# Design review of a minibinder against a bacterial response regulatory domain

The target is a bacterial response regulatory domain-containing protein.

Target sequence: MTVQCPSCGARFRIDRSQAERSSGKIRCTKCQAGFEVKVPKVEKREEAGWGDHSAVEEKQVKKILVVDDAKFFREVVIDILQHLPMEILKASDGEEALRIAREERPALIILDLKLPKLDGYQLIGEIRSDPALKWTKILAMSSIYRQKGEVDKVLDAGADDFLNKSFRPDELLGLVGRLLEQ

Starting minibinder: MSEREELIEEAYDQLFEFFEILYKAGVDEYAYEFYKVLFDRNLSLEDLLEMMTDEELEEVLDLAENYEDEDEEEEVMEKIIRIRRRVLRRN

Co-folded model of the target and the binder:
């Protein structure tokens, strides 16, 4: 099982027998801080998640899908995100976005609410109704000046967060980082 | 809302509409360049507008609203870029 030290943030692997032998108390191999881990009940799916399957998951590049019909804005967002260890996918309308989301199963979709063919609210609804995409994070974007009442509507529709298209780059990066850690 | 805040909102809305017009006209590289200069400085569009004088806001608004010809898009954008450059140099 993989654990993270609450003091220094180091991630390291321990086996279940080691955790059980110490009654869930372990020391960080980097900073020597003692802390407790909850030893999960052994179920075949959960145990498989930390073994060879964990190594396979670490080799998969997570994906962000950026959806906006304005090419210039997609390219600006991509330039801001380009240093993340993520694959960046693009779509110019809601129908294309939904097709790509189903095929690629991105970790995060950044979408403009104003989209041709399938608008952003419809797209959120389609994503949330698809069991294969229920864990996909959604950041909705709008150009409405100072978010006049739109944020609650977007969150009620199923988006995980909202950002005005007049953003500072550090605001976008902060939201993306937070959403990907959930 | 103050008269200045109304100017900022109007300029904000008209610039986003103008950038969409540039995109649909196939000359959206100017909008990209405009944003990239701001983003390299960690500035939003609203940050830029709040740095402008009322006269600069009115000039941007007039430029974004009143172009009449498909051939004017680049000239209008160049004038808006000159205003942005002046504002950023001052601040």

Every structure and effect on binding described here comes from computation, and none has been measured.

1. F19W and S44L alter the starting binder, whose F19 in helix 1 rests on target F72 and whose loop residue S44 touches target F167. The result is a large predicted loss, so the starting design remains the current lead. W19 only grazes F72, while L44 meets target F167 and R168. Binder N42 loses its hydrogen bonds to target D170, suggesting that added bulk displaces the loop.

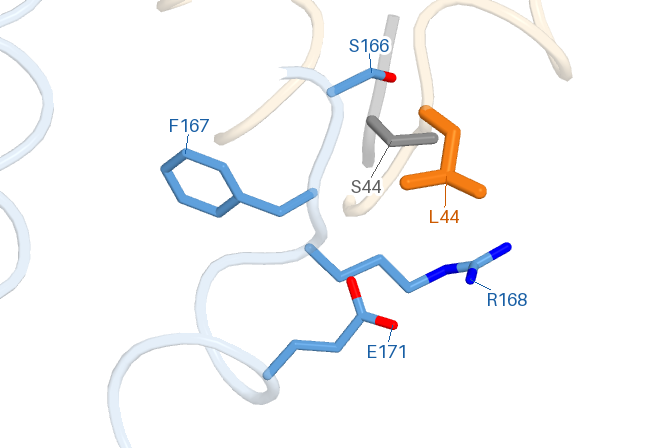
S44L beside target S166, F167, R168 and E171, with the old side chain gray, the new one orange and the target's residues blue. Each close-up shows one of several predicted models, with close polar atoms joined by dashes; some don't hold up in repeat predictions, and the text doesn't count them.

2. E20Y replaces a helix 1 glutamate paired with target K114, and Y35F removes the hydroxyl from a helix 2 ring lying against target F72 and V76. The variant is predicted to bind better and becomes the current lead. Y20 covers target A70 and F72 and hydrogen-bonds to K165, while F35 meets target F72 and F73. Both plausibly improve nonpolar packing around F72, but their shares cannot be separated.

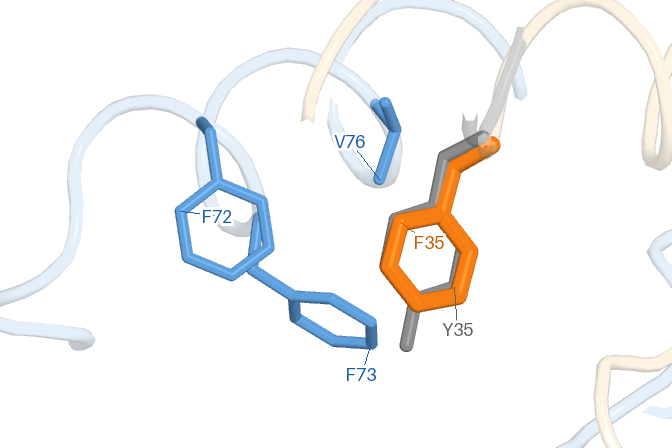
Y35F with target F72, F73 and V76.

3. N42K changes the loop asparagine that hydrogen-bonds to both the backbone and side chain of target D170. This is predicted to destabilize the complex severely and is dropped. No reliable bound arrangement emerges. Although lysine complements the aspartate's charge, it probably cannot reproduce the short amide's hydrogen-bond geometry.

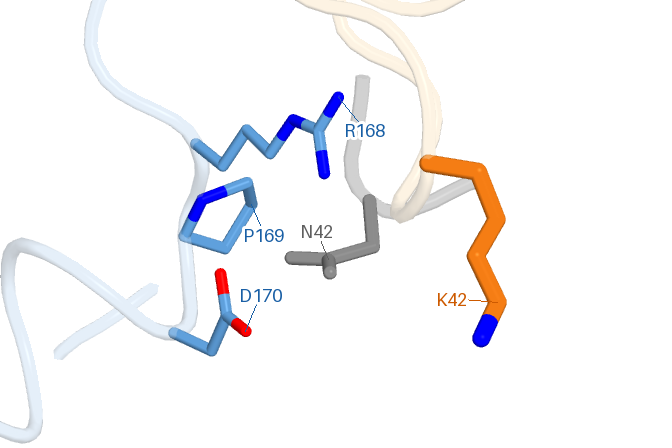
N42K with target R168, P169 and D170.

4. I8V shortens a helix 1 side chain that touches target Y145. The variant ranks about the same, and the current lead keeps I8. Valine still reaches Y145, so the extra carbon seems dispensable. A salt bridge from binder E9 to target K148 disappears without evident cost.

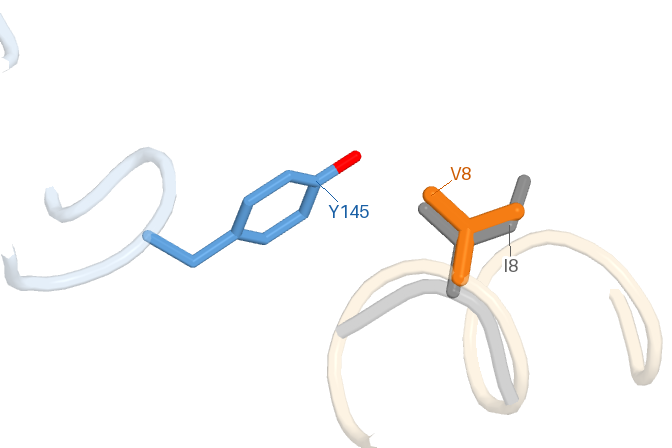
I8V next to target Y145.

5. E46I replaces a helix 3 glutamate that forms a salt bridge with target R146 and hydrogen-bonds to target Y145 and, through its own backbone, S166. A predicted gain makes this the current lead. I46 lies against Y145 and S166, binder E9 pairs with R146, and binder S44 gains a hydrogen bond to the S166 backbone. A nonpolar neighbor may suit the Y145 ring better, especially with another acid serving R146.

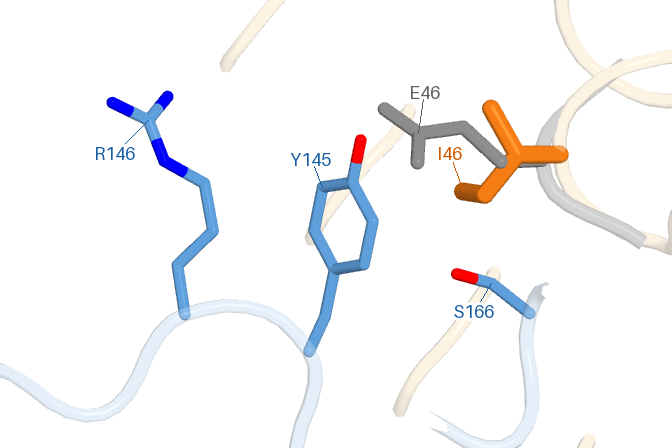
E46I among target Y145, R146 and S166.

6. F39M and L45S come together. F39 in helix 2 sits among target V76, I80, F167 and P169, whereas L45 has no lasting target contact. The pair ranks worse and is set aside. M39 keeps all those neighbors except F167, and S45 just brushes target S166. Flexible methionine may fill the patch less well, or serine may weaken the binder's own packing.

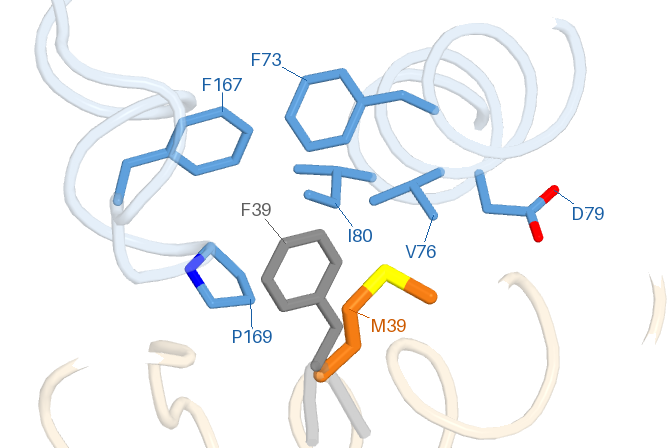
F39M facing target V76, I80, F167 and P169.

7. This variant combines Y12D, F19W, Y32K and I46L. Binder Y12 hydrogen-bonds to target N164 and the S143 backbone and, like I46, touches target Y145 and S166. F19 meets target F72, and Y32 spans target F72, E75, V76 and D79. The combination is computed to be highly unfavorable and is discarded. W19 and L46 keep their predecessors' partners, but D12 offers only a hydrogen bond to S166, and K32 scarcely reaches F72. Losing both tyrosine surfaces is a likely cause, though neither change is isolated.

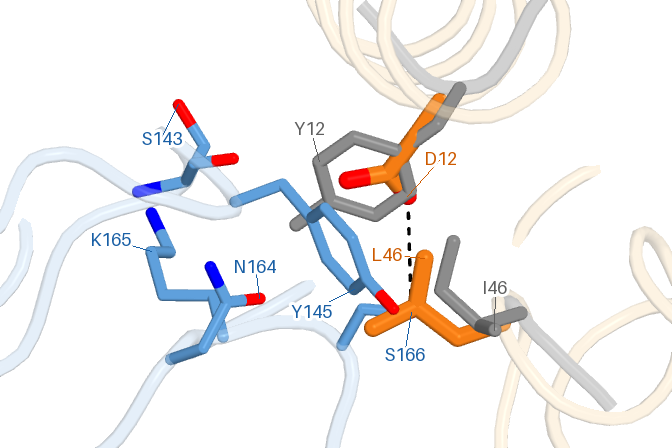
Y12D and I46L with target S143, Y145, N164 and S166.

8. Y12V and Y20R remove two helix 1 rings, the first contacting target S143, Y145, N164 and S166 and the second target A70. Binding is predicted to be worse, so both tyrosines stay. V12 retains only Y145. R20 forms salt bridges with target D69 and D112 but lies close to the positive K165. Reduced packing and charge repulsion may outweigh the new pairings.

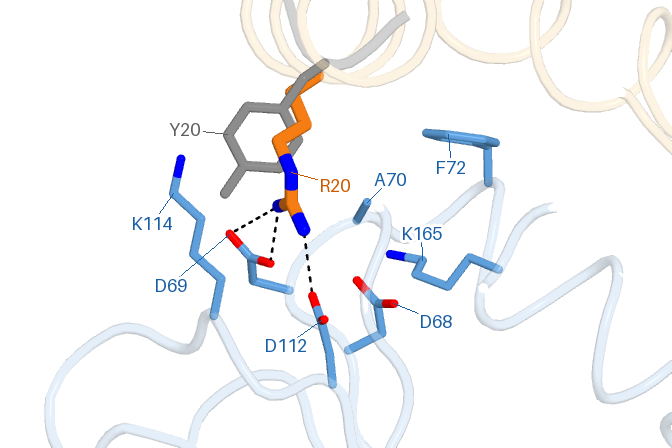
Y20R near target D69, A70, D112 and K165.

9. F35Y and F39M alter helix 2, where F35 touches target F72, F73 and V76, and F39 touches target V76, I80, F167 and P169. They bring a predicted loss and are not kept. Y35 has the same neighbors as F35, and M39 again misses F167. A hydroxyl in nonpolar surroundings could be costly, as could the more mobile methionine.

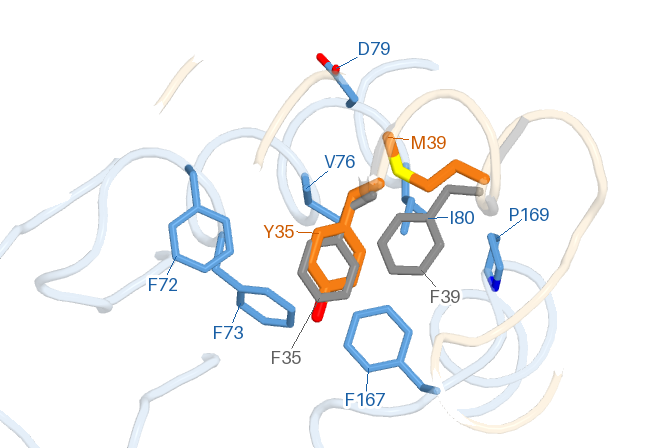
F35Y and F39M against target F72, F73, V76, I80, F167 and P169.

10. F16Y adds a hydroxyl to a helix 1 ring bordered by target F72, F73, S143 and K165. S44R accompanies it, replacing the serine bonded to the backbone of target S166. The variant ranks far worse, leaving the current lead in place. Its position on the target is too uncertain to assign contacts, though crowding at either site is conceivable.

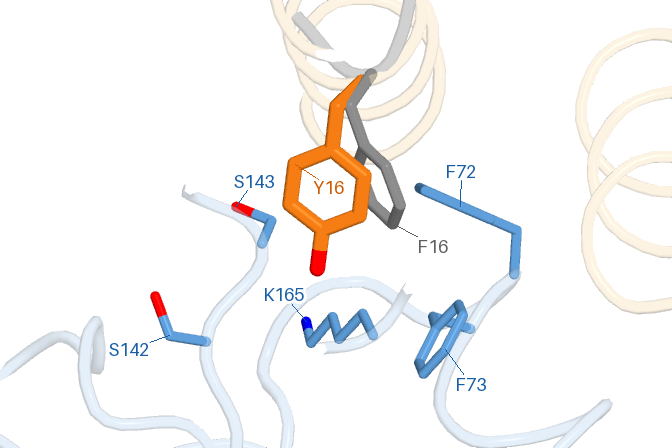
F16Y, overlaid on the earlier design's pose, with target F72, F73, S143 and K165.

11. F19I, D28Y and F35T change three binder residues that touch target F72, while N42K changes the partner of target D170. Predicted binding is far worse, and none is carried forward. The modelled complex has no dependable geometry. N42K could suffice to explain this, given variant 3, so little can be learned about the other changes.

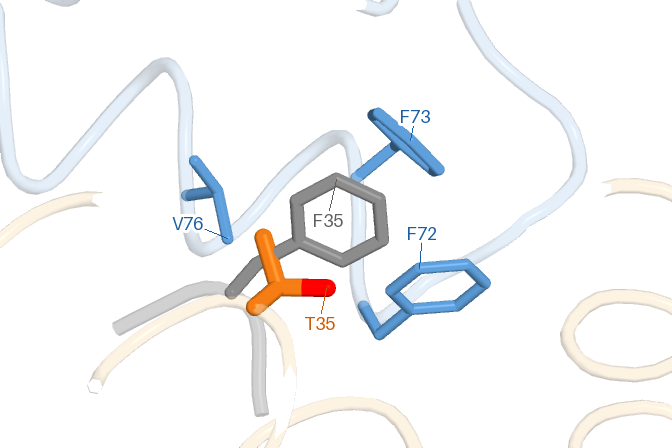
F35T with target F72, F73 and V76.

12. F16M, Y23D, L49F and R86E are made together. Binder F16 contacts target F72, F73, S143 and K165, and Y23 in helix 1 touches target A70 and F72 and bonds to the D69 backbone. Binder L49 and R86 have no steady partner on the target. The set is predicted to stabilize the complex and becomes the current lead. D23 hydrogen-bonds to the backbone of target K71 and F72, M16 makes only glancing contact, and F49 and E86 still make no lasting contact. A carboxylate accepting bonds from backbone NH groups near the start of a target helix is an attractive explanation, but Y23D is not tested alone.

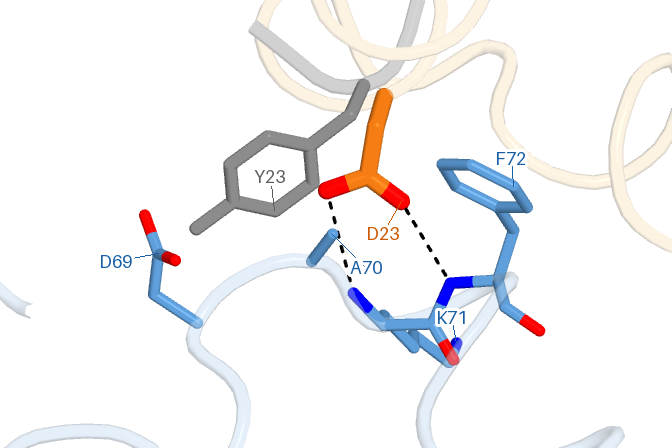
Y23D beside target D69, A70, K71 and F72.

13. F39I replaces the ring among target V76, I80, F167 and P169, and E73L changes a binder helix 5 residue with no regular target contact. Predicted binding is essentially unchanged, and neither is adopted. I39 misses F167 just as methionine does, so that lost contact alone is unlikely to explain variants 6 and 9. Branched isoleucine may fit better, or a new salt bridge from binder K36 to target D79 may compensate.

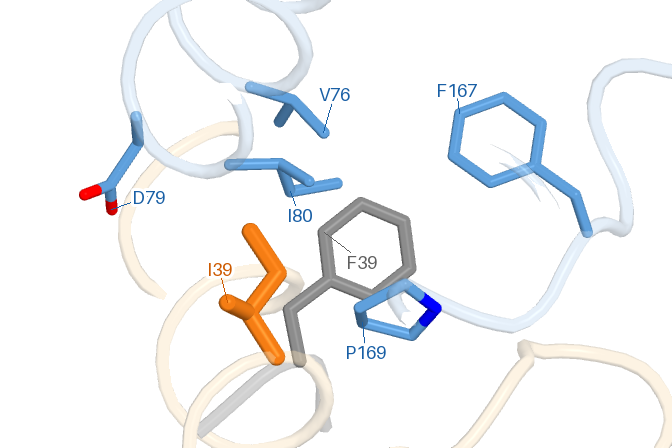
F39I facing target V76, I80, F167 and P169.

14. D13G and D28G remove two binder carboxylates. D13 skims target S143, I144 and Y145, and D28 in helix 2 forms a salt bridge with target K71. There is no clear predicted gain or loss, so the current lead stands. G13 has no persistent contact and G28 merely grazes target F72, suggesting that neither acid contributes much here.

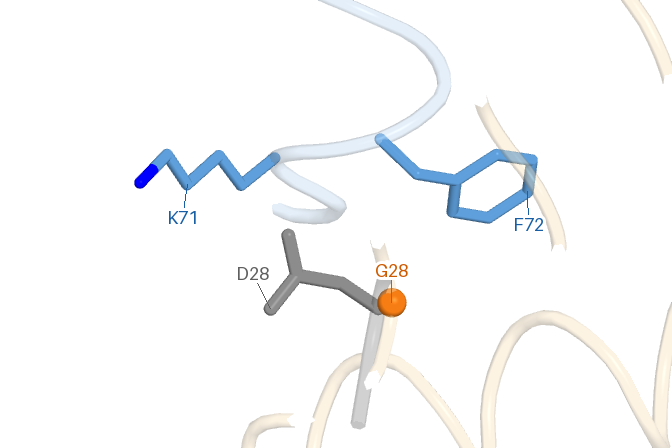
D28G with target K71 and F72.

15. D28G alone removes the same partner of target K71. It ranks about level with the current lead, which retains D28. The glycine again only brushes target F72. The salt bridge seems to add little, perhaps because water competes for both charges.

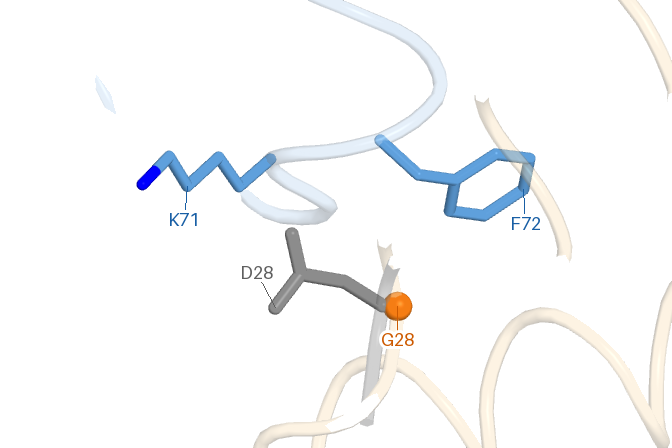
D28G as a single change, beside target K71 and F72.

16. M16D and F35M replace a methionine in light contact with target F72 and S143 and a ring resting on target F72 and F73. The pair is computed to be unfavorable and is dropped. The binder shifts, with D16 pairing with target K114 and hydrogen-bonding to S143, and M35 touching target F72 and V76. Binder E9, Y12 and Y20 lose contacts with target Y145, S166 and A70, respectively, so the new polar bonds may come at the expense of existing packing.

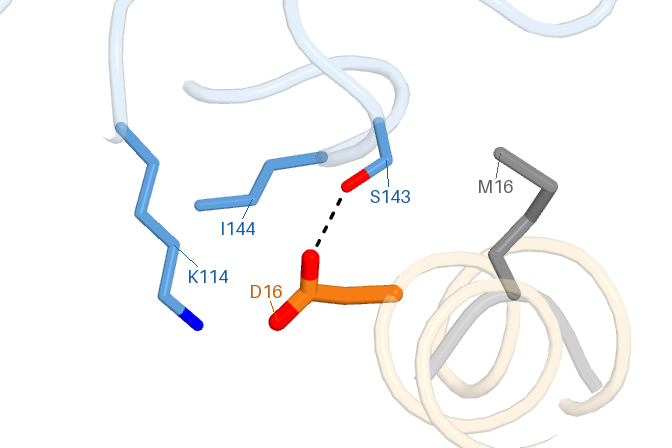
M16D with target K114, S143 and I144, the old binder superimposed on the new pose.

The best design overall is variant 12, which is predicted to bind far better than the start and has a confidently modelled interface. It carries F16M, E20Y, Y23D, Y35F, E46I, L49F and R86E.

Final sequence: MSEREELIEEAYDQLMEFFYILDKAGVDEYAYEFFKVLFDRNLSLIDLFEMMTDEELEEVLDLAENYEDEDEEEEVMEKIIRIRREVLRRN

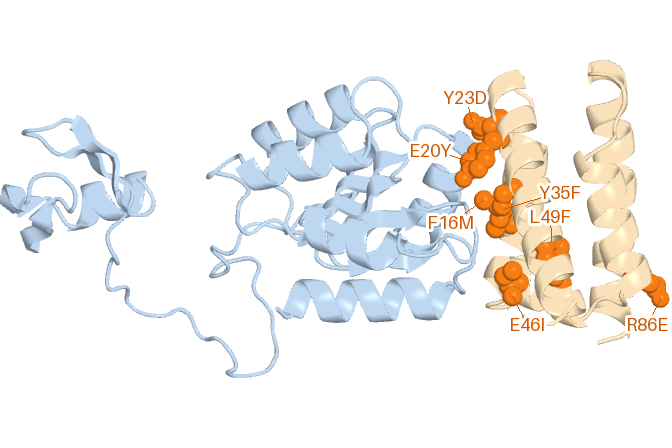
The final complex, with the target pale blue, the binder pale orange and side chains that differ from the start as orange spheres.

The predictions favor a binder that surrounds target F72 with aromatic side chains, here F19, Y20, Y32 and F35, with Y20 and Y32 also hydrogen-bonding to target K165 and D79. Binder position 39 suits phenylalanine or isoleucine against target V76, I80 and P169, and aspartate at 23 appears to suit the backbone of target K71 and F72. Around target Y145, they favor tyrosine at binder position 12 and isoleucine over glutamate at 46. In the binder's loop, they favor asparagine at 42 for target D170 and a small serine at 44. Single changes support N42 and I46, while the other preferences rest on combined changes.

The predictions argue most directly against lysine at binder position 42. Less certainly, they disfavor bulk at 44, methionine at 39, replacing F35, and stripping the rings from 12, 20 or 32. Binder positions 8, 13 and 28 tolerate the smaller residues tried. Overall, nonpolar packing and well-placed hydrogen bonds appear to matter more to predicted binding than additional salt bridges.